# Side-chain replacements in a minibinder against the acetolactate synthase small subunit

A cysteine sat among aliphatic side chains at the binding site of the target, the acetolactate synthase small subunit from Paenibacillus, on a helix beside an open strand edge.

Target sequence: MSAAPLSAAKPRNRQDAEESTLFSLLAADSPGVLQRVCALLSRRGINIDSIAVGGSERSGFSRITLQTARDVHAAPTQIAHQLDKLIDVLDIANLPPQAAIQREIALIRLEACEAAISRVQQLSAGGRCELVSASSAALLLQMSGEPRRIDELLRELAPHVRQVTRSGMIAALPEQ

Starting minibinder, 67 residues: SRRRRRVRRLQNAIFEILSDYLEEHADDMPPLNIYLDEDEDGNLRMTLEIDVDGELTVFTVEAPADD

Predicted starting complex, target first:
Amino acid sequence: MSAAPLSAAKPRNRQDAEESTLFSLLAADSPGVLQRVCALLSRRGINIDSIAVGGSERSGFSRITLQTARDVHAAPTQIAHQLDKLIDVLDIANLPPQAAIQREIALIRLEACEAAISRVQQLSAGGRCELVSASSAALLLQMSGEPRRIDELLRELAPHVRQVTRSGMIAALPEQ
Amino acid sequence: SRRRRRVRRLQNAIFEILSDYLEEHADDMPPLNIYLDEDEDGNLRMTLEIDVDGELTVFTVEAPADD
Repeated sequence: MSAAPLSAAKPRNRQDAEESTLFSLLAADSPGVLQRVCALLSRRGINIDSIAVGGSERSGFSRITLQTARDVHAAPTQIAHQLDKLIDVLDIANLPPQAAIQREIALIRLEACEAAISRVQQLSAGGRCELVSASSAALLLQMSGEPRRIDELLRELAPHVRQVTRSGMIAALPEQ
Repeated sequence: SRRRRRVRRLQNAIFEILSDYLEEHADDMPPLNIYLDEDEDGNLRMTLEIDVDGELTVFTVEAPADD
């Protein structure tokens, strides 16, 4: 089961988008790059909410999407400056969470029972998800969207969910 | 704060697991995801998901609320 964000019992670091900081790093694929980023975060006492690593527009480079927890002593520009000093980091941008488009894709496998099929039909009619595969054993759904909306879908499907694979959250500004 | 220190410990544990895993299994930077969760009781959990050649490996570290 995916470790989607839990309920709102802990408000300040995860639930207040204006108090968190989102970064997009373009970093070389070489061994040790991510370890050096993580070591810097640990050394500077920068807690994270999430890190996602995937491909980028440039061959030999990965995109690291980093969401830091609010840190009362570290400004976003200082965090960006420190990460930019790493030799393997070619570029870094601080993305205002309110302006950034945040997206994730999930593949959700459900048991193939009548209740699950009925629920999927309701959700698909609303445009919330897409049925990718169906057999007597399982239904495979795809959803892309904001991580929060994927969390909502998973809660609605919870009794029937057998497996969830999530890409991790990525982000971009629609204009620069 | 106590929560900030608890998160720091989970994060350091996950980063160490990641470092060991990459050293043993990866020649480059594989797709991966790390994220923090907190439940209504204040229990914290940090999860690392790594995809090497289409095979997903998952590690989880937890800190109870009164830890």

All structures, and every judgment that binding rose, fell or held, came from computation rather than measurement. The starting design laid its first helix against the target and paired its first strand with the backbone of target Asp49, Ile51 and Val53. Each trial was made from, and compared with, the best design so far, called the reference.

## Trial 1: F15S+L32I+Y35V+D39L

Binder Phe15, on the helix, rested against target Cys38, Leu41, Ile48 and Ile51. On the binder strand, Leu32 met target Leu34 and Val53, Tyr35 grazed target Asp49 and Ser50, and Asp39 had no lasting partner. The replacements greatly loosened the predicted grip. No reliable binding position emerged. Serine probably left the hydrophobic patch unfilled, although no replacement was tested alone.

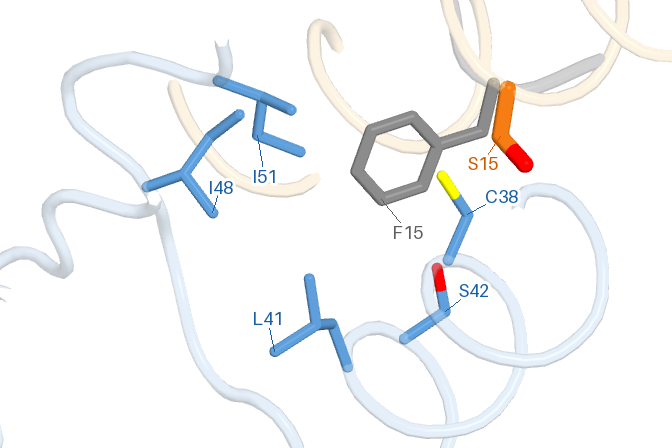
F15S overlaid on the reference pose, with the old side chain gray, the new one orange, and target Cys38, Leu41, Ile48 and Ile51 blue. Each close-up shows one of several predicted models, with close polar atoms joined by dashes; a bond that most other predictions lack is treated as absent in the text.

## Trial 2: D28K

Asp28, in a binder loop, brushed target Asp29. For D28K, predicted binding was higher, and the variant became the reference. The lysine settled against that aspartate, and exchanging like charges for opposite ones was the likely benefit.

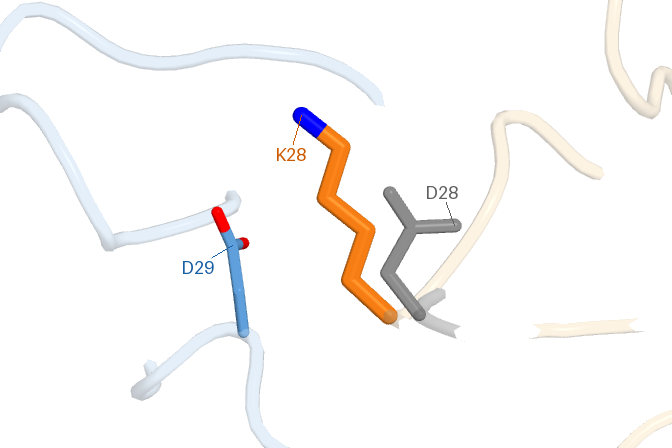
D28K beside target Asp29.

## Trial 3: N33E+I34Q

On the binder strand, Asn33 hydrogen-bonded to the backbone of target Arg166 and touched Ser167 and Gly168. Binder Ile34 contacted target Ile48 and Ile51. Versus the reference, this variant was predicted to be much the weaker binder. It could not be placed with confidence, perhaps because polar glutamine suited the two isoleucines poorly.

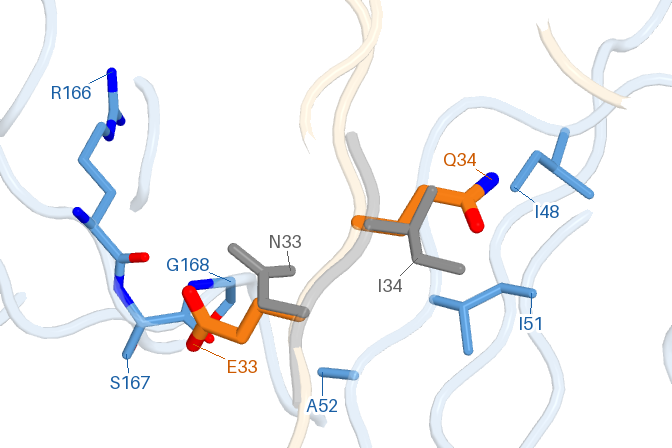
N33E and I34Q overlaid on the reference pose, near target Ile48, Ile51 and Arg166 through Gly168.

## Trial 4: R8M+E49S

Arg8 of the binder helix lay against target Gly45 and hydrogen-bonded to its backbone. Glu49, on the binder's second strand, skimmed target Thr165 and Arg166. What the pair produced was tighter modelled binding, and both replacements were kept. Met8 covered target Gly45 and Asn47, while Ser49 made no lasting contact. Binder Arg4 took over the bond to Gly45, and binder Tyr35 reached target Arg166. Better packing was a plausible cause, but the credit could not be divided.

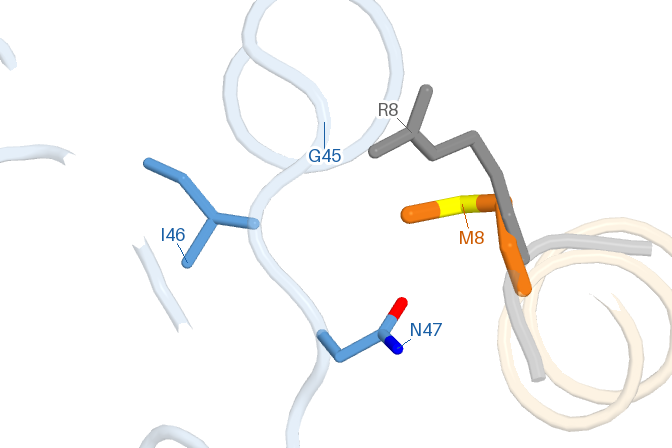
R8M beside target Gly45, Ile46 and Asn47.

## Trial 5: R4Q+L22K+E23K+Y35H

On the binder helix, Arg4 contacted target Gly45, Asn47 and Asp71, while Leu22 leaned on target Gln35 and Glu23 grazed it. Binder Tyr35 lay against target Arg166. With these replacements, the binder was expected to grip far worse. Gln4 hydrogen-bonded to target Asp71, but positions 22, 23 and 35 lost those partners, and binder Met29 left target Asp29. These losses probably outweighed the new bonds.

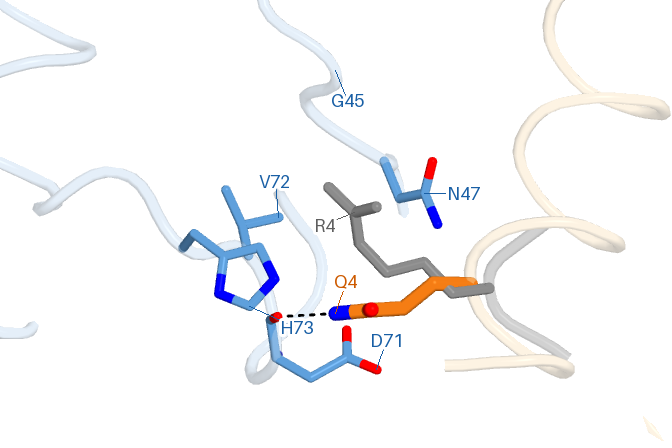
R4Q near target Gly45, Asn47 and Asp71.

## Trial 6: F15H+E23R+D27S+P31I

Binder Phe15 covered the hydrophobic patch, whereas binder Glu23, Asp27 and Pro31 only brushed target Gln35, Pro31 and Val53, respectively. The binder's computed hold was greatly loosened by these changes. His15 reached only target Cys38, suggesting that a smaller, more polar ring covered the patch poorly, though the other replacements may have contributed.

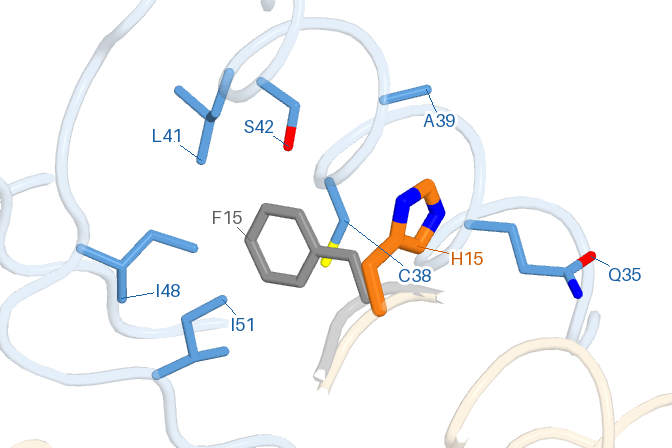
F15H among target Cys38, Leu41, Ile48 and Ile51.

## Trial 7: M8E+S19R+K28S+N33R

Binder Met8 touched target Gly45 and Asn47, Ser19 grazed target Gln35, Lys28 met target Asp29, and Asn33 lay on target Ala52, Ser167 and Gly168. For this set, predicted binding was far lower. Arg33 kept the asparagine's contacts and Arg19 pressed against target Gln35, but Glu8 and Ser28 made only glancing contact. Losing the packing gained earlier at positions 8 and 28 was the likely cost.

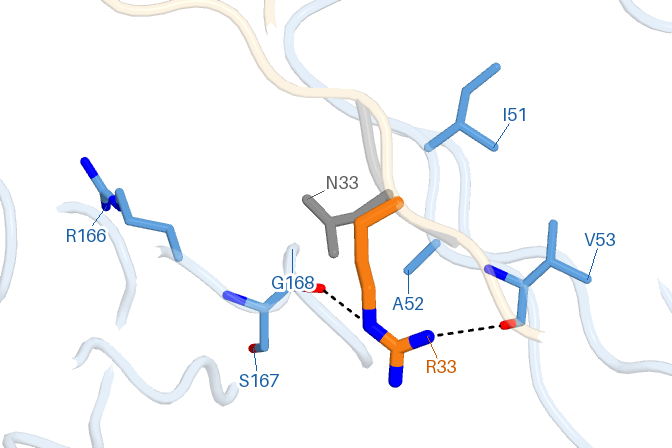
N33R near target Ala52, Ser167 and Gly168.

## Trial 8: F15H+L18Q+L22Y+Y35M

Along the binder helix, Phe15 occupied the patch, Leu18 met target Leu34, and Leu22 met target Gln35. Binder Tyr35 touched target Arg166. Against the reference, the variant was modelled as a far weaker binder. No dependable complex was obtained, possibly because the helix's nonpolar face had become too polar.

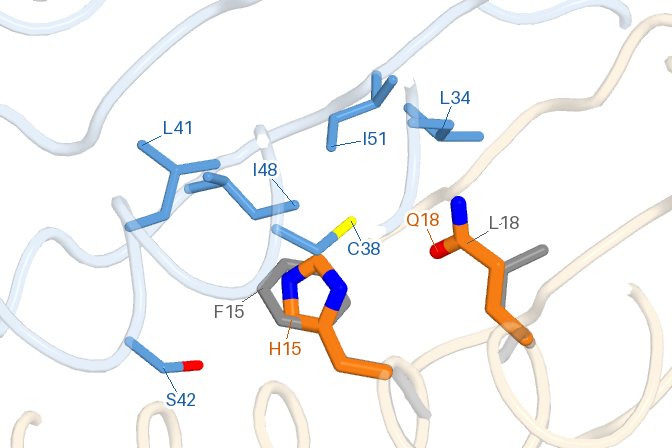
F15H and L18Q overlaid on the reference pose, near target Leu34, Cys38, Leu41 and Ile51.

## Trial 9: R4A

Binder Arg4 hydrogen-bonded to target Gly45, touched Asp71, and bonded through its own backbone to Asn47. What R4A produced was essentially unaltered predicted binding, and it was not adopted. Alanine kept only the backbone bond, implying that the arginine side chain added little overall.

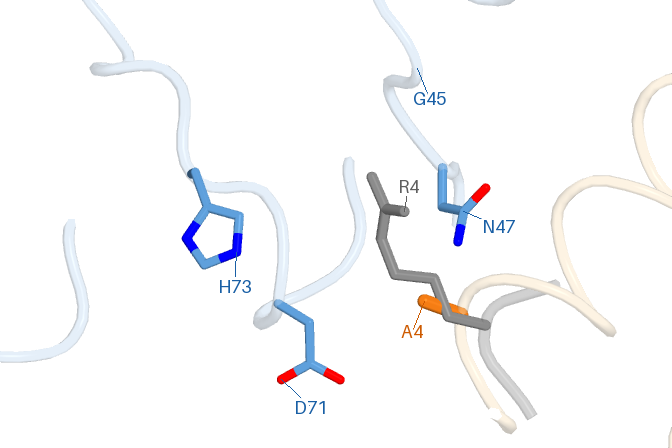
R4A near target Gly45, Asn47 and Asp71.

## Trial 10: S19T+Y35K

Binder Ser19 brushed target Gln35, and binder Tyr35 rested on target Arg166. With both replaced, the modelled grip was about the same, so the reference stood. Thr19 made fuller contact with target Gln35, while Lys35 stayed against the like-charged arginine. Small gains and costs may have cancelled.

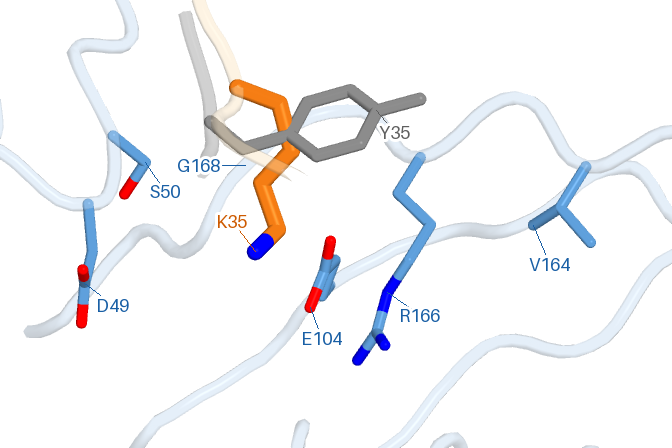
Y35K near target Asp49, Glu104 and Arg166.

## Trial 11: R4K

Binder Arg4, touching target Gly45, Asn47 and Asp71, was changed to lysine. The predicted grip stayed about as it was, and the reference remained. Lysine retained only the backbone bond to target Asn47, again suggesting a dispensable side chain.

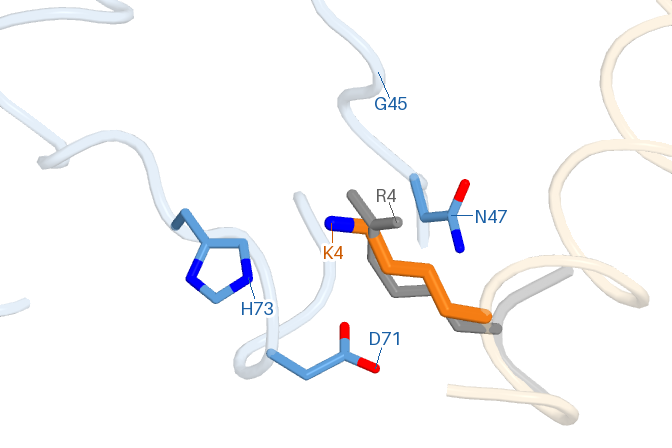
R4K near target Gly45, Asn47 and Asp71.

## Trial 12: L22Y+P31M+N33L+I34V

Binder Leu22 met target Gln35, Pro31 skimmed target Val53, Asn33 hydrogen-bonded to the backbone of target Ser167, and Ile34 lay against target Ile51. For this combination, computed binding was far lower. The binder shifted, and its loop lost target Asp29. Tyr22 added contact with target Leu34, but Leu33 lacked the hydrogen bond and Val34 kept only its backbone pairing. A poorer strand fit may have caused the shift.

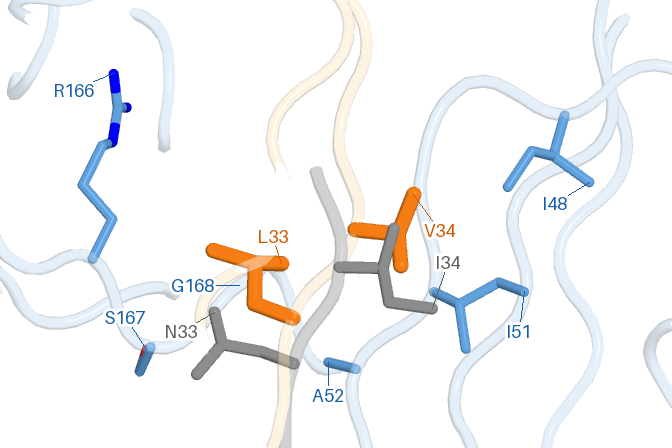
N33L and I34V near target Ile51, Ala52, Ser167 and Gly168.

## Trial 13: V7S+L18N

On the binder helix, Val7 touched target Asn47 and Leu18 touched target Leu34. Versus the reference, this variant was expected to bind far more weakly. Its position on the target was uncertain. Both replacements traded nonpolar surface for polar groups, probably weakening packing and perhaps the helix itself.

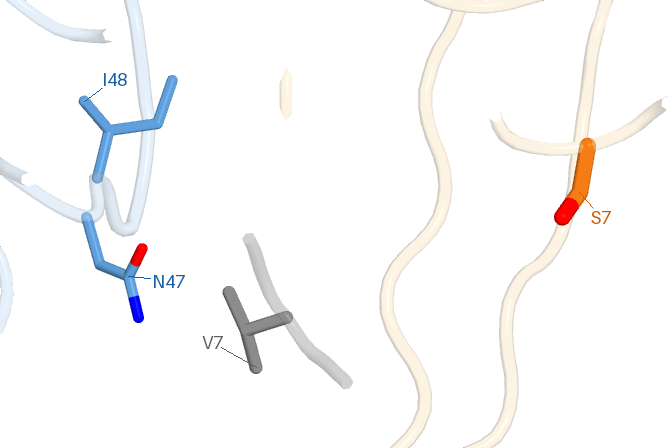
V7S overlaid on the reference pose, beside target Asn47 and Ile48.

## Trial 14: M29H

Met29, in the binder loop, paired with the backbone of target Asp29 and nestled among Val33, Leu34, Val53 and Ile64. What M29H produced was weaker predicted binding. Histidine gained a hydrogen bond to the backbone of target Leu34 but lost Val53 and Ile64, suggesting that this pocket preferred a nonpolar side chain.

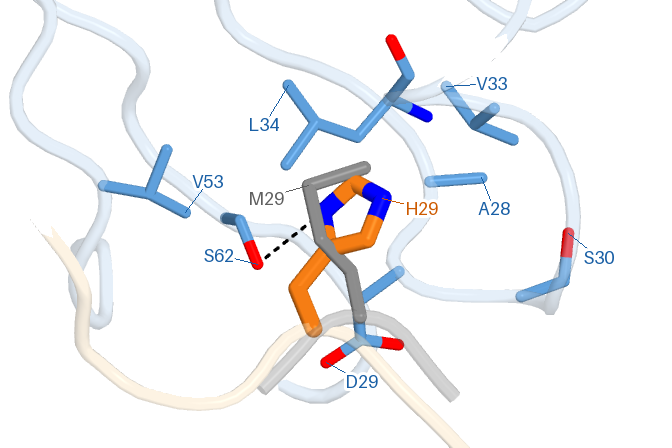
M29H among target Asp29, Val33, Leu34 and Val53.

## Trial 15: R4A+A13E+M29L+Y35R

Binder Arg4 touched target Gly45, Asn47 and Asp71, while Ala13 of the same helix had no steady partner. Binder Met29 filled its pocket, and Tyr35 met target Arg166. With these replacements, the binder was predicted to grip better and became the reference. Arg35 formed salt bridges with target Glu104 and Asp151 despite lying against Arg166. Leu29 kept target Asp29, Leu34 and Val53 but lost Val33 and Ile64. Ala4 kept its backbone bond, and Glu13 made no lasting contact. The bridges, which lysine had not formed, were a plausible but unisolated cause.

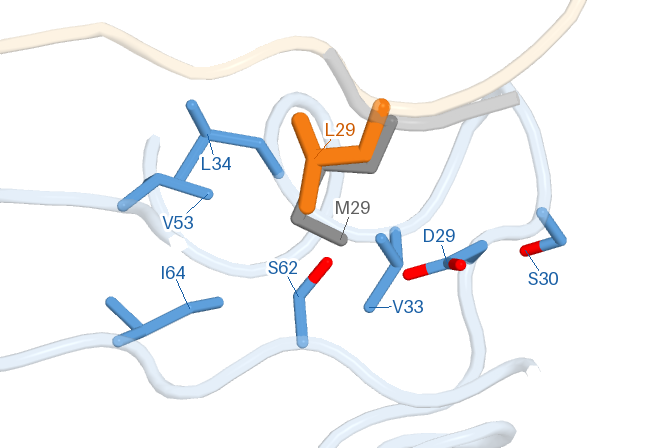
M29L among target Asp29, Val33, Leu34, Val53 and Ile64.

## Trial 16: A4I+F15L+E23Q+L36H

Binder Ala4 and Leu36 made backbone bonds to target Asn47 and Asp49, respectively. Binder Phe15 spanned the patch, and Glu23 grazed target Gln35. The changes greatly loosened the modelled grip. His36 preserved its contacts, but Ile4 lost the backbone bond and Leu15 reached only target Cys38. Hydrophobicity alone may not have sufficed at position 15.

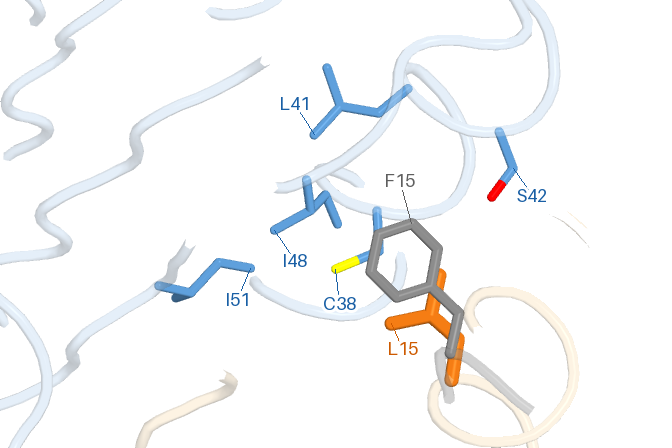
F15L among target Cys38, Leu41, Ile48 and Ile51.

## Final design: R4A+R8M+A13E+D28K+M29L+Y35R+E49S

The trial 15 variant was the best overall, with a confidently modelled interface and far better predicted binding than the starting design.

Final sequence: SRRARRVMRLQNEIFEILSDYLEEHADKLPPLNIRLDEDEDGNLRMTLSIDVDGELTVFTVEAPADD

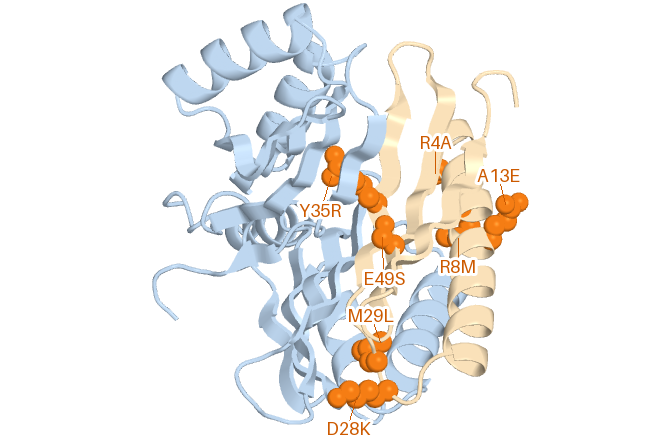
The final complex, with the target pale blue, the binder pale orange, and side chains that differ from the start as orange spheres.

The predictions favored a binder helix with phenylalanine at position 15, over the patch around target Cys38, flanked by nonpolar Val7, Met8, Leu18 and Leu22. Every variant lacking Phe15 fared far worse, although each carried other replacements. Binder Gln11 and Asn12 supplied hydrogen bonds but were never varied.

In the binder loop, they favored lysine at 28, beside target Asp29, and methionine or leucine at 29. On the binder strand, they favored intact backbone pairing, hydrophobic Leu32 and Ile34, a hydrogen-bond donor at 33, and arginine at 35 within reach of target Glu104 and Asp151. Binder position 4 tolerated alanine or lysine. The predictions argued against smaller or more polar side chains at binder positions 15, 18 and 34, and against a polar ring at 29.